The antibody Fv covered a thioesterase surface made up of the N-terminal loop, a neighbouring set of strands and the C-terminal helix. Nothing was measured in the laboratory; structures and effects alike came from computational prediction.

Target sequence: MKNWPLETEIPINWGDMDAFNHVNNIIFLRWCETARIELFRKIWGDVAINMVEILNKDGVGPILANFNINYKNPVSYPNSILIKTRVSKIGNSSFGVEHILYIKKKQPIIAAEASSIIVMVNYKSGDKFILDDQNKNMLYEFS

Starting Fv: VH: QITLKESGPTLVKPTQTLTLTCTFSGFSVSEPFASISWIRQPPGKALEWLALIRAKGLKHNNPSLKSRLTVTKDTSKNQVVLTMTNMDPVDTATYYCARANPLDDEEYWGQGTLVTVSS VL: DIQMTQSPSSLSTSVGDRVTITCRASQGVYDELAWYQQKPGKAPKLLIYEATNLASGVASRFSGSGSGTDFTFTISSLQPEDVATYFCQQLVSFPATFGQGTKLEIK

Backbone model:
């Protein structure tokens, strides 16, 4: 029974509309980033997303290595986007993150589907960080 | 071999609190990635998803039942516990617990326990 | 909540016949759709997950197709042991709602 454990709601900004009366496709990446950061905060707290905290601790944090998106339907102001987020794959120093983006309506419509690869790195050394069992267990929680 | 068994009262009076326990064999509630769900089925009717709990305590409850539901786990007894307050005759159903995870395509269900709520 | 509507609600057909059951979601659920078999007095059994994938140990005569809002469950050649009620379930949003069920009988 695979579920989507995390939901993020983002209001659509009027200023994100382009000349074709749709939200510019680039903004979808920002929406996915917002949802991804919420996931990271739930797994690791603010340390994982704050460079000062990362450097004060062990220097370990996430980096986006790959991002793919398939656009299904255009999005317009006014409305909100509902983003379902889950962890998909867990590697030695990396994991996948998937998103489904819905236009919030009485009958929600799929706006886009996205996937990404996150790599754990040590920002002090530049080396990849091997995920320990505790980190893998937290990633499984949001799978 | 993973097995699940629901246990608790079979008869509850209206307004009382129901407590059901799901006991696991061949699997620890502390193992990562496991998702434990509660589902009920009124006699002759559709299945209704109630709640889930994951290994590190992530929870979701059916919003139609809101604060009536509490799901907890007891690692010392290898159990997941469902508590449902203010029972009503419409809550009469067979209650199931189920376990799934992303590492296998198998899904394990308990046999179910019928809970009757009568005045 | 996402409403799951199955069709037909009941079906009576002959051994060896092809059986088709549909499930429609009130909003898109991507491929997050499971099919279950439930025999009287028993817990549901998972047959199909992620709309099209056959669960381990399930007979190859069972199949699923579809994505988005419209899904189909098929038994290619009905066997006597397939008499049961069949349910779909969406897994994208909480609550993870089930369809109302399709009761399958043999003439």
């Amino acid at each position: 029974m695979k579920n989507w454990p995390l939901e993020t709601e983002i209001p659509i900004n009027w200023g994100d509309m382009d000349a074709f009366n749709h939200v510019n496709n680039i903004i979808f990446l920002r929406w996915c980033e917002t949802a991804r950061i919420e996931l990271f905060r739930k797994i690791w707290g603010d340390v994982a997303i704050n460079m000062v905290e990362i450097l004060n601790k062990d220097g370990v944090g996430p980096i986006l290595a790959n991002f793919n998106i398939n656009y299904k339907n255009p999005v317009s102001y006014p409305n909100s986007i509902l983003i379902k987020t889950r962890v998909s794959k867990i590697g030695n120093s990396s994991f996948g993150v998937e998103h489904i983006l819905y236009i919030k309506k009485k009958q929600p419509i799929i706006a886009a589907e996205a996937s990404s690869i996150i790599v754990m790195v040590n920002y002090k050394s530049g080396d990849k960080f091997i995920l320990d069992d505790q980190n893998k267990n937290m990633l499984y929680e949001f799978s | 071999q993973i097995t699940l068994k629901e246990s608790g009262p079979t008869l509850v009076k209206p307004t009382q609190t129901l407590t059901l326990t799901c006991t696991f064999s061949g699997f620890s509630v502390s193992e990562p990635f496991a998702s434990i769900s509660w589902i009920r089925q009124p006699p002759g009717k559709a299945l209704e998803w109630l709640a889930l709990i994951r290994a590190k305590g992530l929870k979701h409850n059916n919003p139609s039942l809101k604060s009536r539901l509490t799901v907890t786990k007891d690692t010392s007894k290898n159990q997941v516990v469902l508590t449902m307050t203010n029972m009503d005759p419409v809550d009469t159903a067979t209650y199931y617990c189920a376990r799934a995870n992303p590492l296998d395509d198998e899904e394990y269900w308990g046999q179910g326990t019928l809970v009757t709520v009568s005045s | 909540d996402i409403q799951m509507t199955q069709s037909p609600s009941s079906l009576s057909t002959s051994v060896g016949d092809r059986v088709t059951i549909t499930c429609r979601a009130s909003q898109g659920v991507y491929d997050e759709l499971a099919w279950y078999q439930q025999k009287p007095g028993k817990a549901p059994k998972l047959l199909i997950y992620e709309a099209t994938n056959l669960a381990s140990g399930v007979a190859s005569r069972f199949s699923g197709s579809g994505s988005g809002t419209d899904f189909t469950f098929t038994i290619s050649s009905l066997q006597p042991e397939d008499v049961a009620t069949y349910f779909c379930q969406q897994l994208v949003s909480f609550p993870a709602t089930f369809g109302q069920g399709t009761k399958l009988e043999i003439k």

Antibody residues are marked HC (heavy chain) or LC (light chain), and unmarked residues belong to the target. Numbering is sequential along each chain, without an antibody scheme. In the starting model, the HC lay against the target's C-terminal stretch from Asn137 to Ser143, the LC covered the strands, and both met the N-terminal loop. Each design was compared with the parent sequence, the best one up to that point.

HC Lys56Gln altered a CDR-H2 residue that lay against Asn137, Met138 and Glu141 and hydrogen-bonded to Glu141 through its backbone. The mutation was predicted to strengthen binding and entered the parent sequence. Glutamine kept these contacts except the one with Asn137. A positive charge was apparently unnecessary here, although the contacts did not explain the gain.

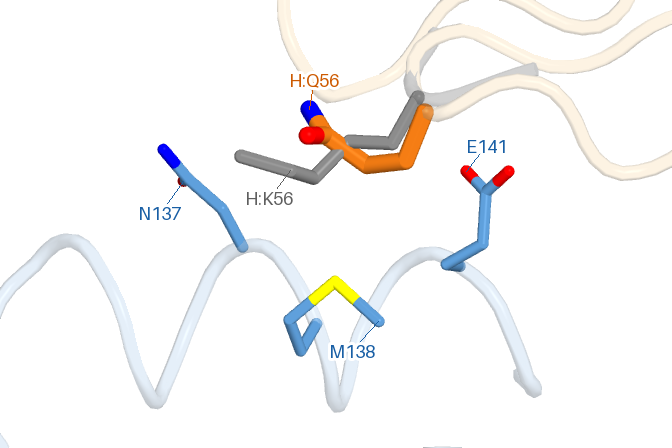
HC Lys56Gln is shown with Asn137, Met138 and Glu141, with the old side chain gray, the new one orange and target residues blue. Here and below, any dashes link polar atoms that lie close in one sampled model; only those that persist from model to model count as bonds in the text.

HC Leu103Ile + LC Phe94Tyr changed a CDR-H3 leucine resting on Tyr140 and a CDR-L3 phenylalanine resting on Asn3. The result was a large predicted loss, and the pair was dropped. The complex could not be modelled reliably. Either isoleucine's branch near the backbone or tyrosine's added hydroxyl may have fitted poorly.

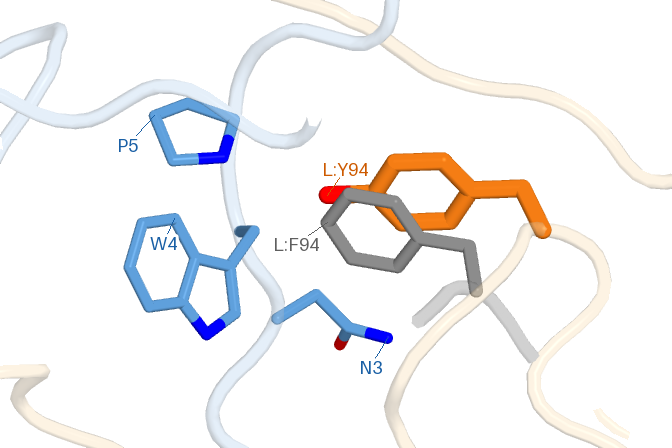
LC Phe94Tyr is shown with Asn3, Trp4 and Pro5.

HC Leu52Phe + LC Phe94Tyr combined the same LC mutation with one at a CDR-H2 leucine that only grazed Asn3. This design was predicted to weaken binding and was set aside. It also lacked a dependable binding geometry. Both mutations added bulk near Asn3, suggesting crowding, but the shared tyrosine was never tested alone.

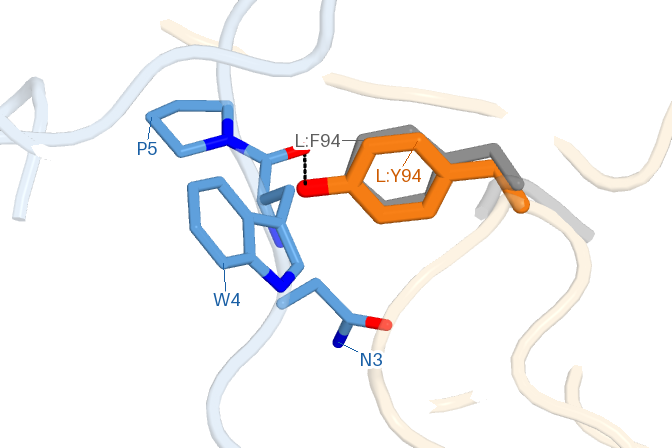
LC Phe94Tyr in this design appears beside Asn3, Trp4 and Pro5.

HC Pro102Val + LC Glu32Asp replaced a CDR-H3 proline touching Ser143 and a CDR-L1 glutamate that lay against Trp4 and formed a salt bridge with Arg86. Predicted binding fell sharply, so the parent sequence stood. No trustworthy contacts emerged. The shorter aspartate may have struggled to reach Arg86, though the two mutations could not be separated.

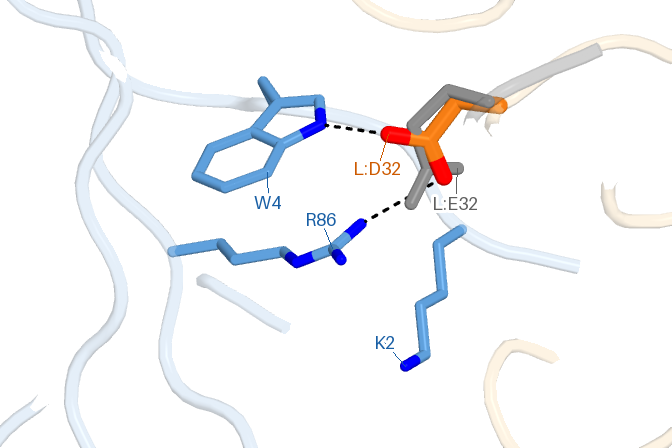
LC Glu32Asp is drawn with Lys2, Trp4 and Arg86.

HC Arg54Tyr + LC Glu32Trp changed that glutamate together with a CDR-H2 arginine that hydrogen-bonded to the backbone of Glu141 and Ser143. The pair was predicted to weaken binding greatly and was discarded. The Fv's placement became uncertain. Bulky aromatic rings probably could not reproduce the polar contacts of one or both flexible, charged side chains.

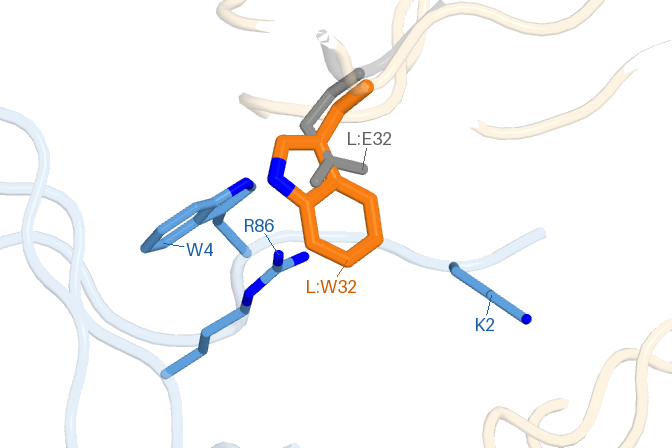
LC Glu32Trp, overlaid on the parent model, is shown with Lys2, Trp4 and Arg86.

HC Pro102Asp changed only the proline beside Ser143. A large predicted loss followed, and the mutation was not kept. No reliable complex was obtained. Ser143 ends the target chain and lies close to Glu141, so an added negative charge may have been repelled.

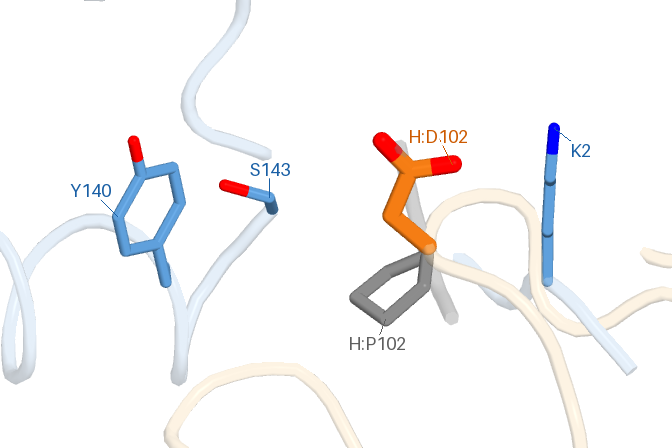
HC Pro102Asp, overlaid on the parent model, is shown with Lys2, Tyr140 and Ser143.

LC Val92Leu enlarged a CDR-L3 side chain in contact with Trp4. Predicted binding was essentially unchanged, and valine stayed. Leucine reached Tyr102 as well as Trp4, suggesting that the site had room for a larger hydrophobic group but gained little from it.

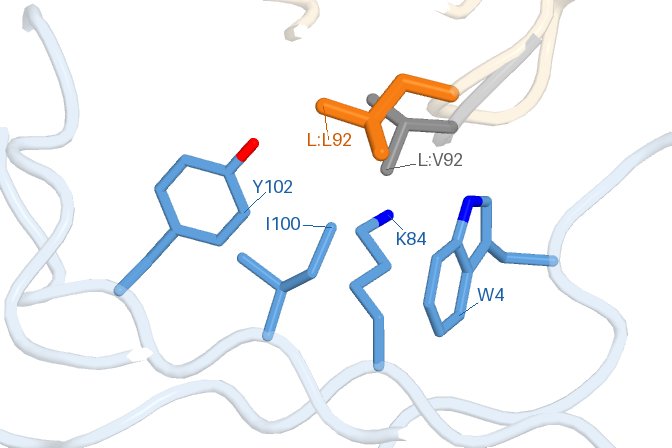
LC Val92Leu appears among Trp4, Lys84, Ile100 and Tyr102.

HC Asp105Thr removed a CDR-H3 carboxylate that made only marginal contact with Lys2. It was predicted to weaken binding severely and was rejected. The new contacts could not be assigned with confidence. The aspartate may have attracted Lys2 at a distance or helped shape its own loop, since its sparse contact did not account for so large an effect.

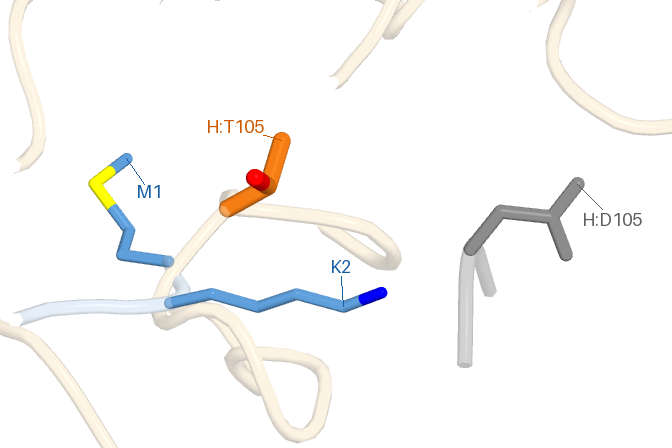
HC Asp105Thr, overlaid on the parent model, is shown with Met1 and Lys2.

LC Tyr30Val replaced a CDR-L1 ring lying against Ile100 and Glu113 on the strands. This gave a predicted gain and was carried forward. Valine touched the same residues, so a compact side chain may have fitted this surface more easily than tyrosine.

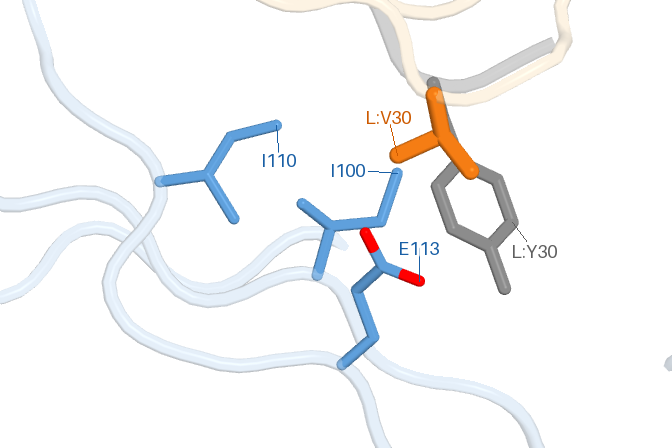
LC Tyr30Val is drawn with Ile100, Ile110 and Glu113.

LC Val29Ile added a carbon to the adjacent residue, which only brushed Tyr102 and Ile110. The mutation was predicted to strengthen binding and joined the parent sequence. Isoleucine remained just as peripheral, while HC Leu103 gained contact with Ser88. The benefit was probably indirect, perhaps through better packing within CDR-L1.

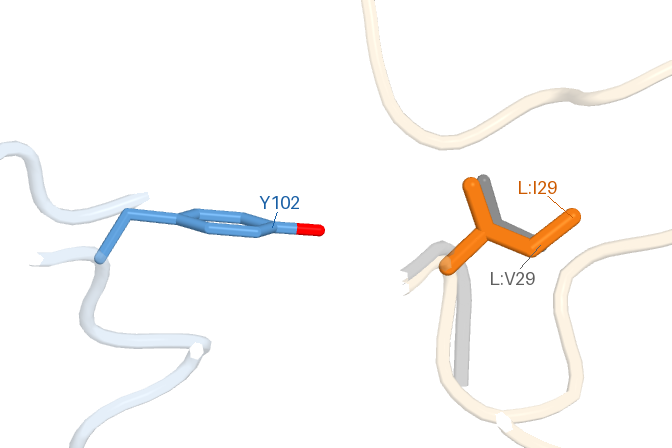
LC Val29Ile is shown beside Tyr102.

HC Phe33Gly + HC Pro102Val removed a CDR-H1 ring that rested on Tyr140 and replaced the proline touching Ser143. Together they produced a predicted gain, and both were retained. Glycine scarcely reached Tyr140, whereas valine contacted Lys2, Tyr140 and Ser143. HC Ser35 and HC Arg54 gained hydrogen bonds to the backbone of Met1 and Asn3, respectively, and HC Leu58 met Phe142, while HC Leu103 lost Ser88, Ile90 and Ser143. Removing the ring may have made room for valine at Tyr140. The result also cast suspicion on LC Glu32Asp in the earlier design containing this valine, although the backgrounds differed.

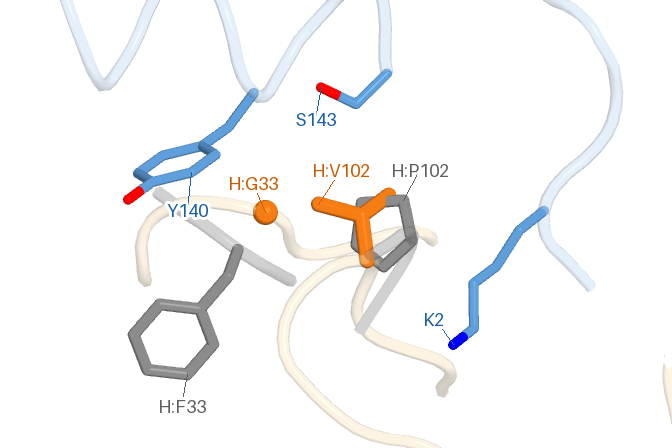
HC Phe33Gly + HC Pro102Val is shown with Lys2, Tyr140 and Ser143.

HC Asn101Asp put a charge on a CDR-H3 residue whose backbone hydrogen-bonded to Lys2. The predicted effect was neutral, leaving the parent sequence as it was. Aspartate and HC Asp104 each formed a main-chain hydrogen bond with Met1, which met LC Leu46 but lost HC Ser35 and HC Ile39. The target's N-terminus seemed to have exchanged one set of contacts for a comparable one.

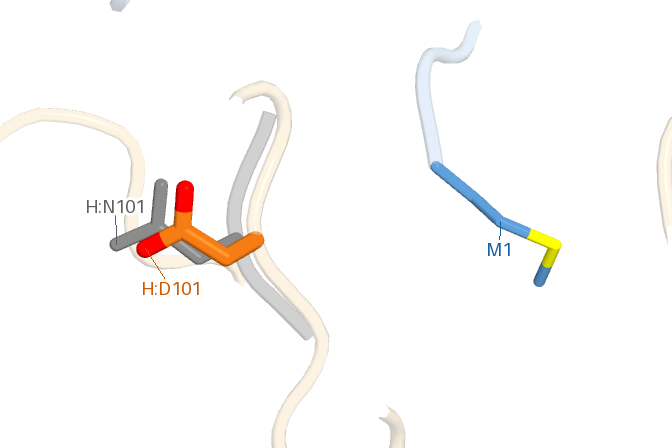
HC Asn101Asp appears next to Met1.

LC Leu91Thr shortened a CDR-L3 residue that contacted Met1 and Asn3 and shared a main-chain hydrogen bond with Trp4. Neither a clear gain nor a clear loss was predicted, and leucine was kept. Threonine only skimmed Lys2, Asn3 and Trp4, and LC Val92 shifted from Lys84 and Tyr102 to Trp4. The contacts did not explain why this was tolerated.

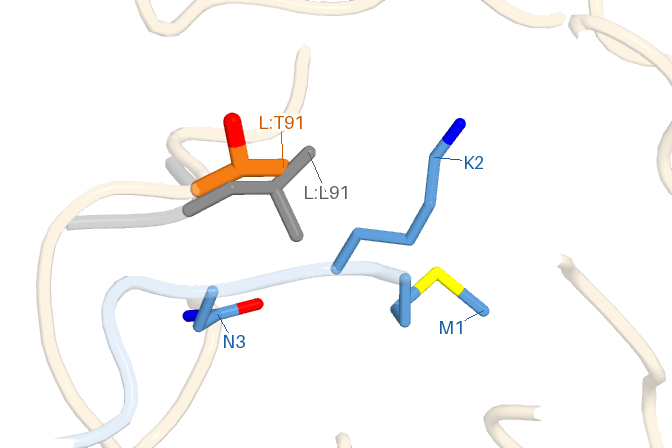
LC Leu91Thr is drawn with Met1, Lys2 and Asn3.

HC Glu107Ile replaced a CDR-H3 glutamate hydrogen-bonded to the backbone of Met1. Predicted binding stayed about level, and the mutation was not adopted. Isoleucine lay against Met1, which gained a main-chain bond with HC Asn101 and lost HC Ser35 and HC Ile39. The new contacts may have offset those given up.

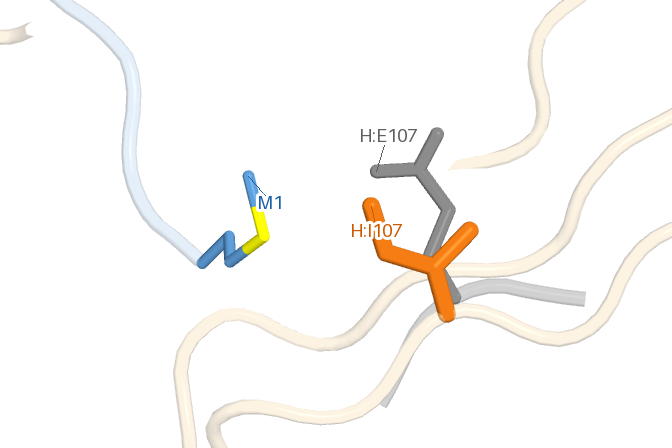
HC Glu107Ile is shown beside Met1.

HC Ser35Ile + LC Ala96Leu enlarged a CDR-H1 serine bonded to the backbone of Met1 and a CDR-L3 alanine that hardly reached Asn3. The pair was predicted to strengthen binding and became part of the parent sequence. Isoleucine settled against Lys2 and leucine against Asn3. Lys2 lost contact with HC Ala100 and HC Val102 but formed a salt bridge with HC Asp105. HC Arg54 moved its hydrogen bond from the backbone of Asn3 to the side chain and also touched Pro5. The larger residues probably filled space around the N-terminal loop, though neither could be credited alone.

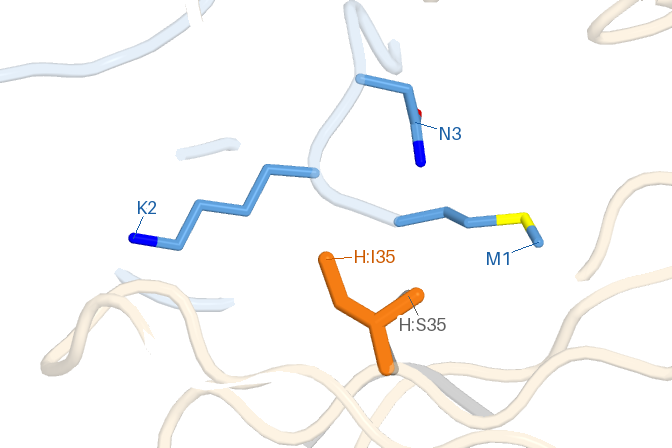
HC Ser35Ile appears with Met1, Lys2 and Asn3.

HC Leu103Ile + LC Val92Met changed the leucine on Tyr140 and the valine on Trp4, whose backbone also hydrogen-bonded to Lys84. No appreciable change in binding was predicted, and neither mutation was kept. Those contacts persisted and methionine added Ile100 and Tyr102, while HC Ile35 lost Lys2. Extra reach at LC position 92 again seemed to bring little. Tolerance of HC Leu103Ile here pointed toward LC Phe94Tyr as the cause of their earlier joint loss, without proving it.

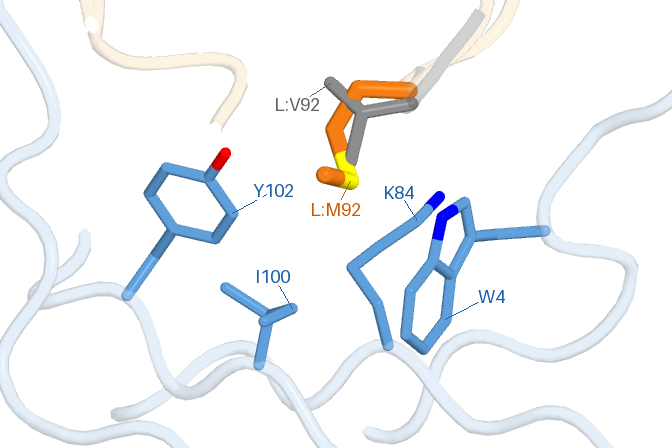
LC Val92Met is shown among Trp4, Lys84, Ile100 and Tyr102.

The best design of the series carried HC Phe33Gly + HC Ser35Ile + HC Lys56Gln + HC Pro102Val + LC Val29Ile + LC Tyr30Val + LC Ala96Leu and showed a large predicted gain over the starting Fv.

Final Fv: VH: QITLKESGPTLVKPTQTLTLTCTFSGFSVSEPGAIISWIRQPPGKALEWLALIRAQGLKHNNPSLKSRLTVTKDTSKNQVVLTMTNMDPVDTATYYCARANVLDDEEYWGQGTLVTVSS VL: DIQMTQSPSSLSTSVGDRVTITCRASQGIVDELAWYQQKPGKAPKLLIYEATNLASGVASRFSGSGSGTDFTFTISSLQPEDVATYFCQQLVSFPLTFGQGTKLEIK

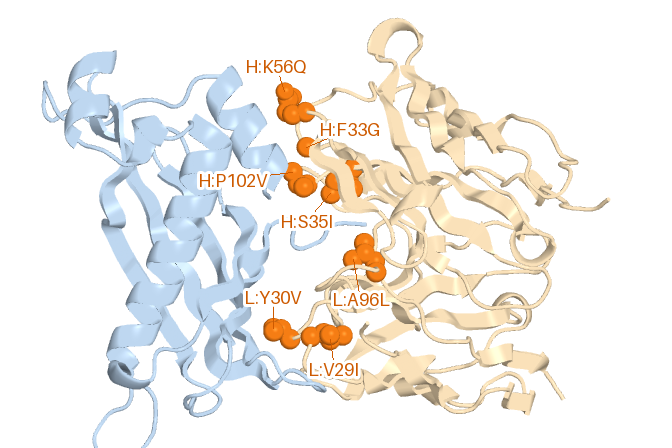
The final complex is shown with the target pale blue, the binder pale orange and side chains differing from the start as orange spheres.

Overall, the predictions favored a binder that enclosed the target's N-terminal loop with mostly hydrophobic side chains: HC Ile39, HC Ala100 and HC Trp109 around Met1, HC Ile35 on Lys2, and LC Phe94 and LC Leu96 on Asn3. Charged residues complemented this packing, with HC Asp105 paired with Lys2, LC Glu32 with Arg86, and HC Arg54 linking Asn3 to the target's C-terminus. Of these three, only HC Asp105 was tested alone.

At the helix, the predictions favored CDR-H2 backbone hydrogen bonds to Glu141, neutral HC Gln56, and aliphatic HC Val102 and HC Leu103 on Tyr140, accompanied by HC Gly33. Over the strands, they preferred compact LC Val30 with LC Ile29 beside it. The substitutions tried at HC positions 101 and 107 and LC positions 91 and 92 made little difference. The clearest changes to avoid were aspartate at HC position 102 and threonine in place of HC Asp105. On the weaker evidence of paired mutations, the predictions also disfavored replacing HC Arg54 or LC Glu32, and placing LC Tyr94 or HC Phe52 near Asn3.